The target was Selenoprotein F from Rhabditida, possibly a single domain of the protein.

Target sequence: MDCRCSANKVEAEHKKYPLAHIEICECNLARFPQVQAFVKSDMVNQWGSHVKVRHVRGTLPTIKLKDVYGETQQTMNIEKWDTDTITEFLNAWIDY

Starting minibinder sequence: SNLSDAELPPELQREIRPEVIRFLRREGFDPKEQFNKANLYIISEFGPSARKLLRWTRRNWAELLEQARREAEEEEEG

In silico complex, binder last:
């Protein structure tokens, strides 16, 4: 792949977000063991202040992608996600 | 080049392609607006690696849009 640069020169076309909130409720978190493992371990700390855990009564596990003003731009249900999926998503969609 | 573990499995590619096309037909064909939305939709529905999905979608985006536009036009002509 000697001319790799032609395909790899394509800049990422997607908009990245400066902030994500992972919204959970301790009331149901045990039902989502992969999400629980992610938020309760150092895995969630990989993005510094760009990723924050928020406790929202009654919510199902959710990622909200936010702009520089803190306004929610995208909302993702993450109930069925494993830790690798969460990590890969934040690596791809957070601008840090 | 060698296929790596960083690529979406071929079976998953075949499954998500019609879903992206269906999404575009439903939501619209703006290339910039729909790129983020389509990727986030597929991640939500299928849970693939976000990085592998972005790579696949980026490489196929023009074709996916063209196919979705063509199919929408064919449906309306019926």
């Amino acid at each position: 792949m000697d001319c790799r640069c032609s395909a790899n020169k394509v800049e990422a076309e997607h908009k990245k977000y400066p902030l994500a909130h992972i919204e959970i409720c301790e009331c149901n978190l045990a039902r989502f063991p992969q999400v629980q493992a992610f938020v309760k371990s150092d895995m969630v700390n990989q993005w510094g202040s760009h990723v924050k855990v928020r406790h929202v009564r009654g919510t199902l596990p959710t990622i909200k992608l936010k702009d520089v003003y803190g306004e929610t731009q995208q909302t993702m249900n993450i109930e069925k996600w494993d830790t690798d999926t969460i990590t890969e998503f934040l690596n791809a969609w957070i601008d840090y | 080049s060698n296929l790596s573990d960083a690529e979406l499995p071929p079976e998953l590619q075949r499954e998500i392609r019609p879903e992206v096309i269906r999404f575009l037909r439903r939501e619209g064909f703006d290339p910039k607006e729909q790129f983020n939305k389509a990727n986030l939709y597929i991640i939500s529905e299928f849970g693939p690696s976000a990085r592998k999905l972005l790579r696949w979608t980026r490489r196929n985006w023009a074709e996916l849009l063209e196919q979705a536009r063509r199919e929408a036009e064919e449906e309306e002509e019926g």

All structures here were computed, and every statement about binding is a prediction drawn from a modeled interface rather than a measurement.

The first trial, K32V in the binder's third helix, was predicted to weaken binding greatly. K32 had no consistent contact with the target, yet the valine variant could not be placed with confidence, so contacts do not explain the result. Valine favors helices less than lysine does and may have unsettled the binder itself. The starting design remained the parent.

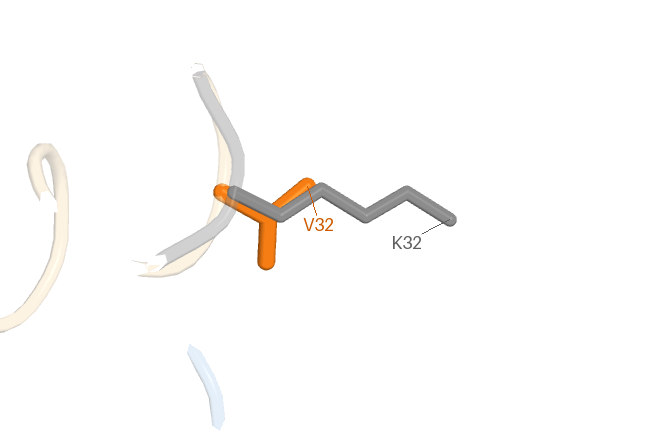
K32V laid onto the parent's pose, with no target residue near enough to draw; in the close-ups, old side chains are gray, new ones orange and target residues blue. Only one of the repeated predictions is pictured each time, with dashes for its possible hydrogen bonds; the discussion ignores those that don't recur across predictions.

With P48V, in the loop between the third and fourth helices, the binder was predicted to bind more tightly. Proline and valine both only grazed the target's T85, and binder A50 lost its contact with target F89, so the contacts offer no reason for the gain. Removing proline's ring may have let the loop settle differently. P48V was carried forward.

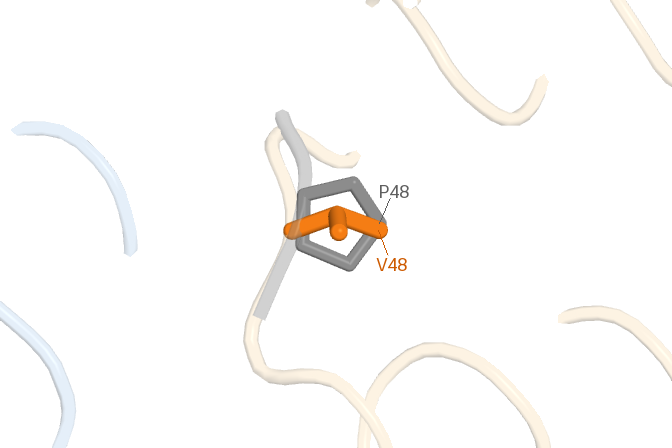
P48V, with no target residue near enough to draw.

L40D, in the third helix, was predicted to weaken binding severely. L40 had rested against the target's Q74, M76, F89 and W93, a largely hydrophobic surface, and with aspartate no reliable binding arrangement emerged. A short, charged side chain would cover that surface poorly and be costly to remove from water.

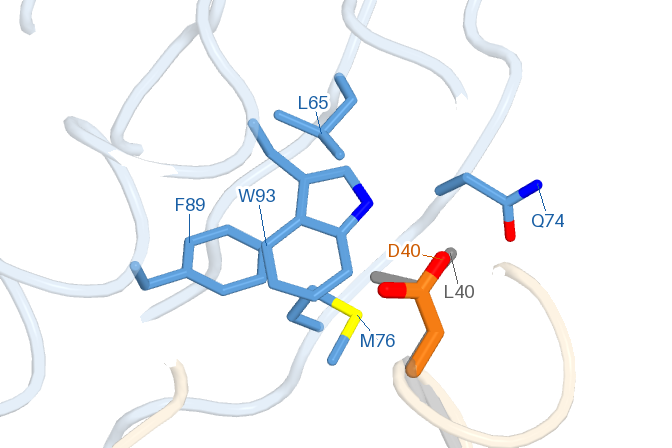
L40D laid onto the parent's pose, with target L65, Q74, M76, F89 and W93.

The next trial made R51L in the fourth helix, and the variant was predicted to bind more weakly. Arginine had formed a salt bridge with the target's E88, whereas leucine lay against A92 instead. That small hydrophobic contact apparently did not make up for losing a polar side chain beside the acidic E88.

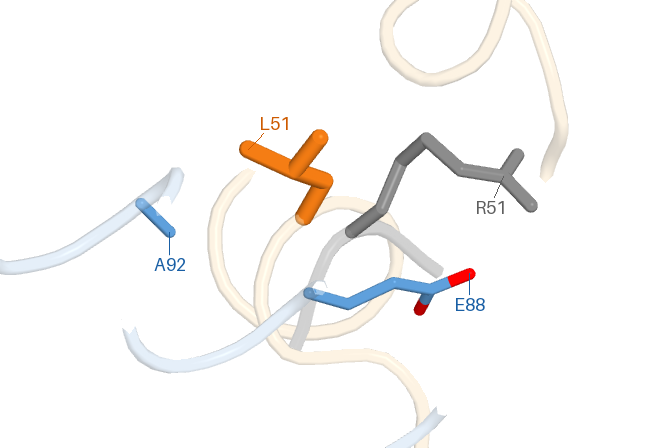
R51L with target E88 and A92.

For N36L, in the third helix, the prediction was much weaker binding. N36 had nestled against the target's H14 and K15 while hydrogen bonding to the backbone of K15 and to Y17 and W93. Leucine is similar in size, but its side chain cannot form hydrogen bonds, which probably explains why the modeled complex became uncertain.

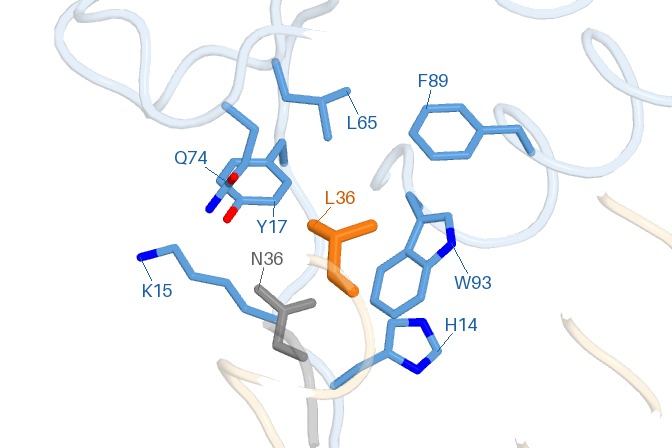
N36L with target H14, K15, Y17, L65, Q74, F89 and W93.

N36W, at the same position, was also predicted to weaken binding sharply, and again the binder's placement was unreliable. Tryptophan can donate a hydrogen bond, but its bulky ring is unlikely to reproduce the way asparagine's amide engaged the target's K15, Y17 and W93. The site seemed to need a suitable polar group more than extra surface.

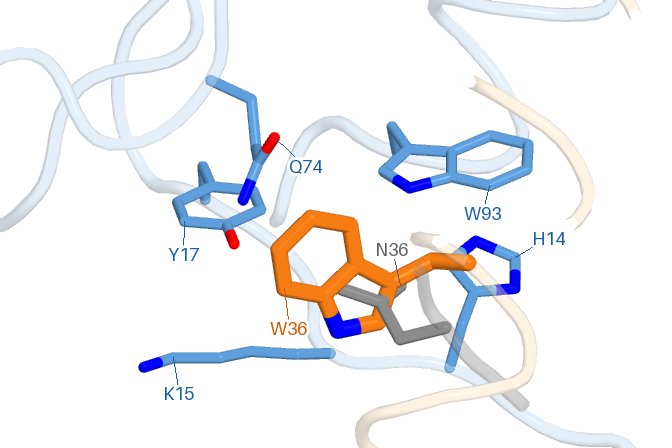
N36W with target H14, K15, Y17, Q74 and W93.

Substituting the neighboring residue, F35M, gave a design predicted to bind far more weakly. The phenylalanine ring had lain against the target's E13 and H14, while methionine kept no lasting contact. Binder N36 also lost its hydrogen bond to the target's K15 backbone. The flat, rigid ring may therefore have held this target loop in a position that also served N36.

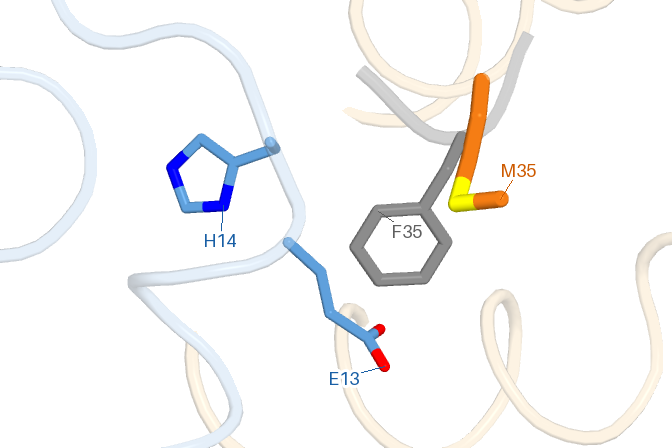
F35M with target E13 and H14.

R58I, in the fourth helix, brought a large drop in predicted binding. In the parent, R58 made a salt bridge with the target's E13, and the isoleucine variant found no dependable position on the target. Isoleucine has neither the reach nor the charge of arginine, and probably could not engage this polar loop.

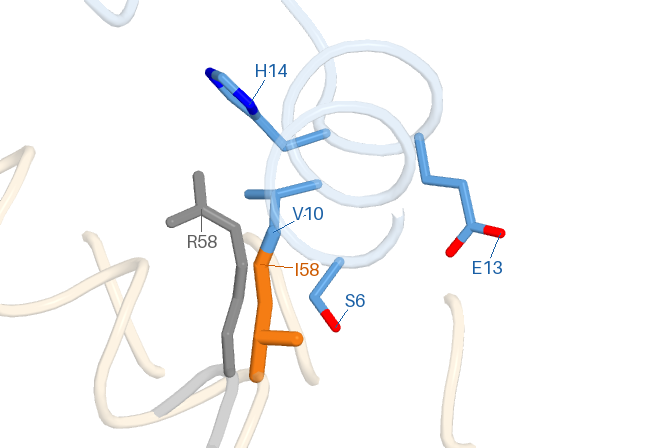
R58I with target S6, V10, E13 and H14.

A turn earlier in that helix, L54A was predicted to weaken binding substantially. L54 had touched both H14 and W93 of the target, linking its loop to its helix. With alanine the complex could not be modeled confidently. Since alanine suits helices well, the likelier cause was the loss of hydrophobic bulk between those rings.

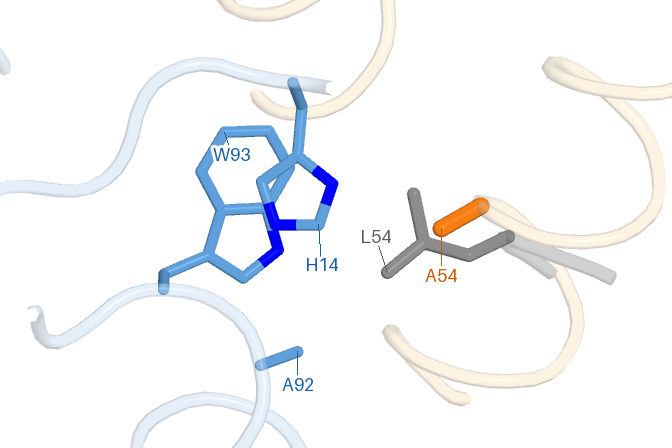
L54A with target H14, A92 and W93.

N36Q was predicted to strengthen binding. Glutamine kept the hydrogen bonds to the target's K15 backbone and Y17 and still lay against K15. It gave up the contact with H14, and it leaned on W93 instead of hydrogen bonding to it. Elsewhere, binder A50 regained target F89 and binder R58 formed a hydrogen bond to target H14, while binder I43 lost touch with W93.

Unlike leucine and tryptophan, glutamine preserved the amide, and its extra methylene may have let the binder seat itself better. N36Q joined P48V in the parent.

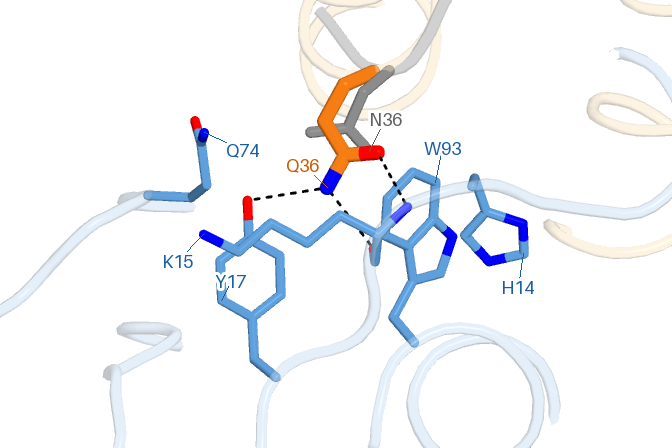
N36Q with target H14, K15, Y17, Q74 and W93.

The charge reversal R51E left predicted binding essentially unchanged. Arginine's salt bridge and close contact with the target's E88 gave way to glancing contacts with E88, N91 and A92, while binder R58 gained a contact with target A12. The salt bridge thus appeared dispensable, at least in this parent. Together with R51L, this suggested that a polar side chain mattered more here than the sign of its charge, though the two trials had different parents. R51 was retained.

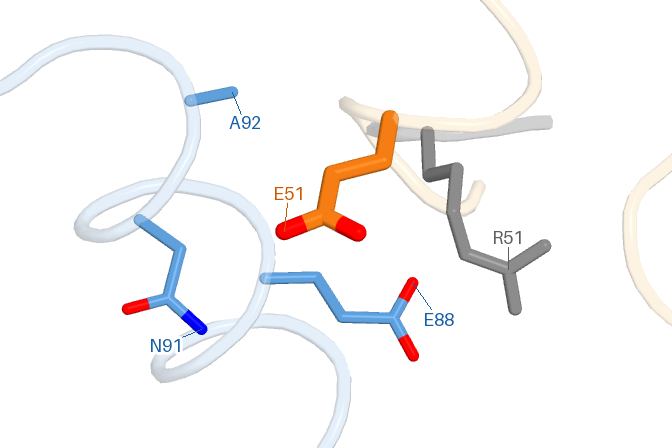
R51E with target E88, N91 and A92.

F35M was then tried in the parent carrying Q36, and it was predicted to bind much more weakly there too. F35 had been resting on the target's H14, and with methionine the model settled on no trustworthy complex. A similar result in both backgrounds supported the inference that H14 was better matched by an aromatic ring than by a flexible hydrophobic chain.

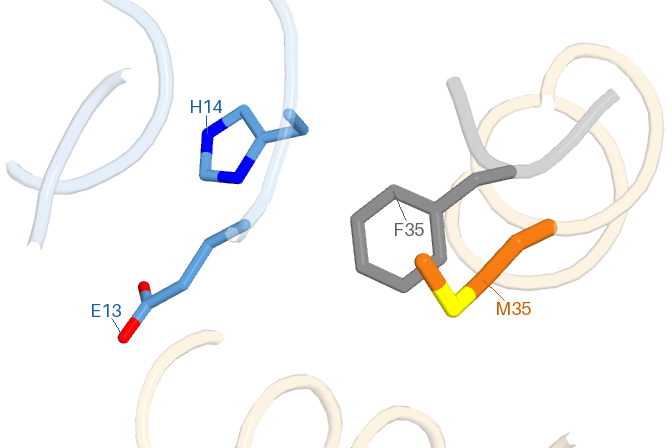
F35M with target E13 and H14.

Q36V was predicted to weaken binding markedly. Valine still sat against the target's K15 and W93, but the hydrogen bonds to the K15 backbone and Y17 were gone. This was the clearest sign that packing alone was insufficient at position 36, although valine's poor fit to helices may have contributed. Of the side chains tried there, only the amides fared well.

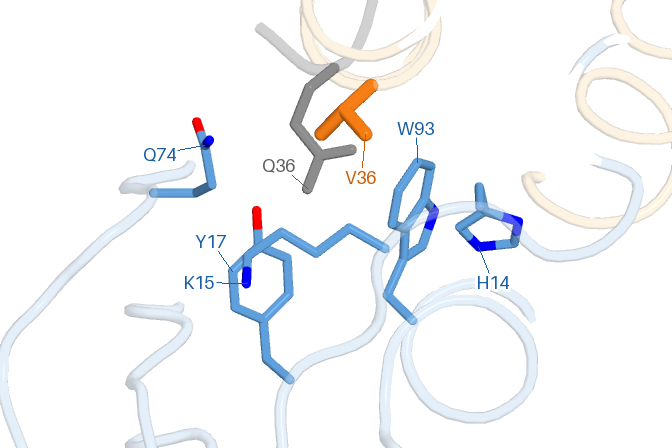
Q36V with target H14, K15, Y17, Q74 and W93.

Further along the third helix, I43Y produced a design predicted to bind far more weakly. I43 had fitted against the target's W81 and F89, and its backbone made a hydrogen bond to W81. The tyrosine variant had no credible docking position. Its larger ring and hydroxyl probably crowded this aromatic patch, which could also have pushed the backbone away from W81.

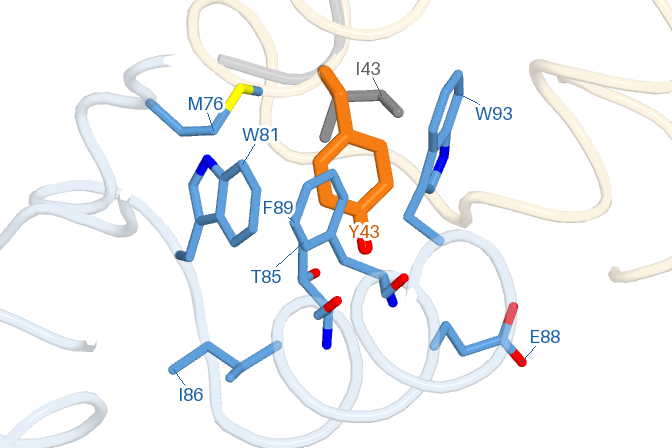
I43Y laid onto the parent's pose, with target M76, W81, T85, I86, E88, F89 and W93.

K37S, also in the third helix, was predicted to weaken binding. Neither lysine nor serine held a persistent contact with the target, so any effect seemed indirect. Binder I43 regained target W93, but the contact of binder A50 with F89 and the hydrogen bond from binder R58 to H14 were lost. Serine supports helices less well than lysine and may have shifted the binder's seating.

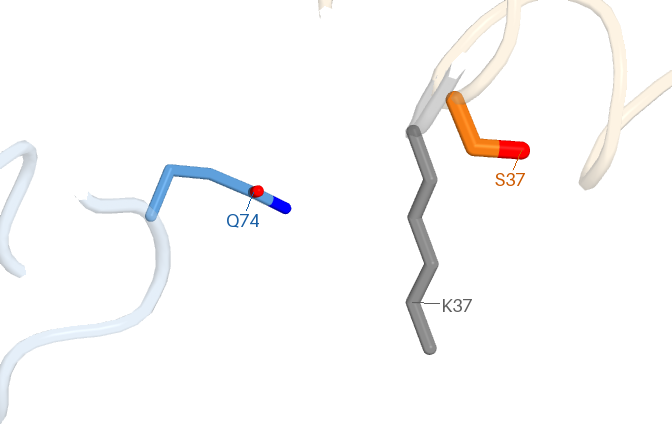
K37S with target Q74.

After S44G, in the same helix, the design was predicted to bind more tightly. Serine had brushed the target's M76, N77 and W81, while glycine only skimmed M76, and binder R58 lost its hydrogen bond to target H14. No new contact accounted for the improvement. Removing the side chain may have relieved slight crowding or spared a hydroxyl from partial burial. S44G was added to the parent.

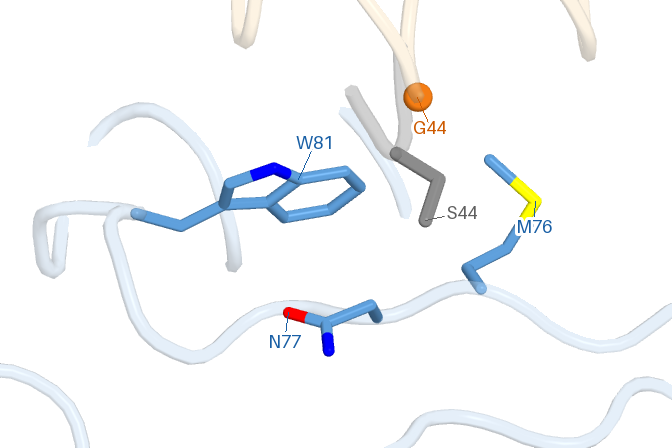
S44G with target M76, N77 and W81.

L40I was predicted to weaken binding drastically. Leucine had still been in contact with the target's Q74, M76, F89 and W93, and its isomer could not be positioned with any certainty. Isoleucine is comparably hydrophobic but branches closer to the backbone. Taken with L40D, this suggested that the site needed leucine's shape as well as its nonpolar character. L40 was kept.

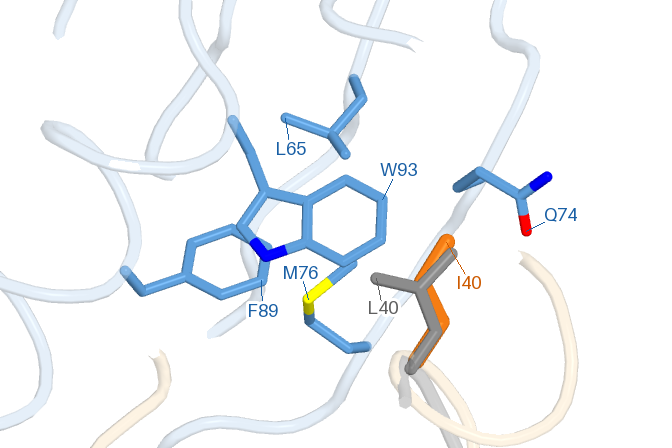
L40I laid onto the parent's pose, with target L65, Q74, M76, F89 and W93.

The best design overall carried N36Q, S44G and P48V. It was predicted to bind far more tightly than the starting design, and its interface was modeled with confidence.

Final sequence: SNLSDAELPPELQREIRPEVIRFLRREGFDPKEQFQKANLYIIGEFGVSARKLLRWTRRNWAELLEQARREAEEEEEG

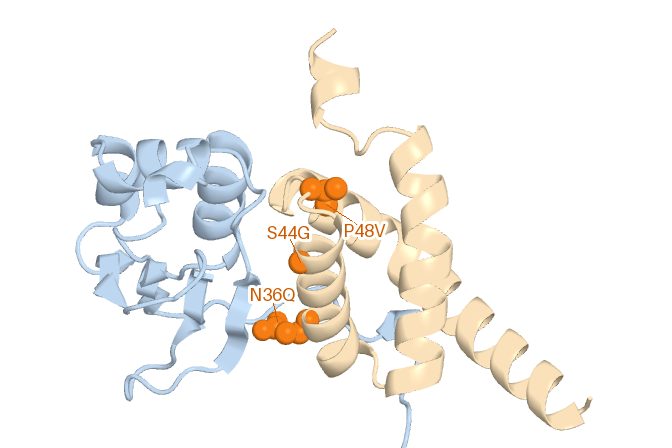
The final complex, with the target in pale blue, the binder in pale orange and the side chains that differ from the start as orange spheres.

Against this target, the predictions favored a closely fitted hydrophobic center supplied by the binder's third helix. L40 covered the target's Q74, M76, F89 and W93, and I43 met M76, W81, F89 and W93, with support from binder N39 on W93 and binder A50 on F89. Leucine at 40 and isoleucine at 43 were best left alone, since a charge or altered branching at the former, or a large ring at the latter, was heavily penalized.

Along the target loop from A12 to Y17, the predictions favored an aromatic ring at binder position 35 and an amide at 36, preferably glutamine, to hydrogen bond with the K15 backbone and Y17. They also preferred leucine to alanine at 54, against H14, and arginine to isoleucine at 58, although that arginine's partner varied between models. Near the target's E88, binder S49 supplied a hydrogen bond, and position 51 tolerated either charge but fared worse with leucine.

At the margins, the models favored glycine at 44 and valine at 48, for reasons the contacts did not reveal. They argued against hydrophobic replacements for the amide at 36, methionine at 35, and treating noncontacting helix positions as free to change, since both K32V and K37S were predicted to weaken binding.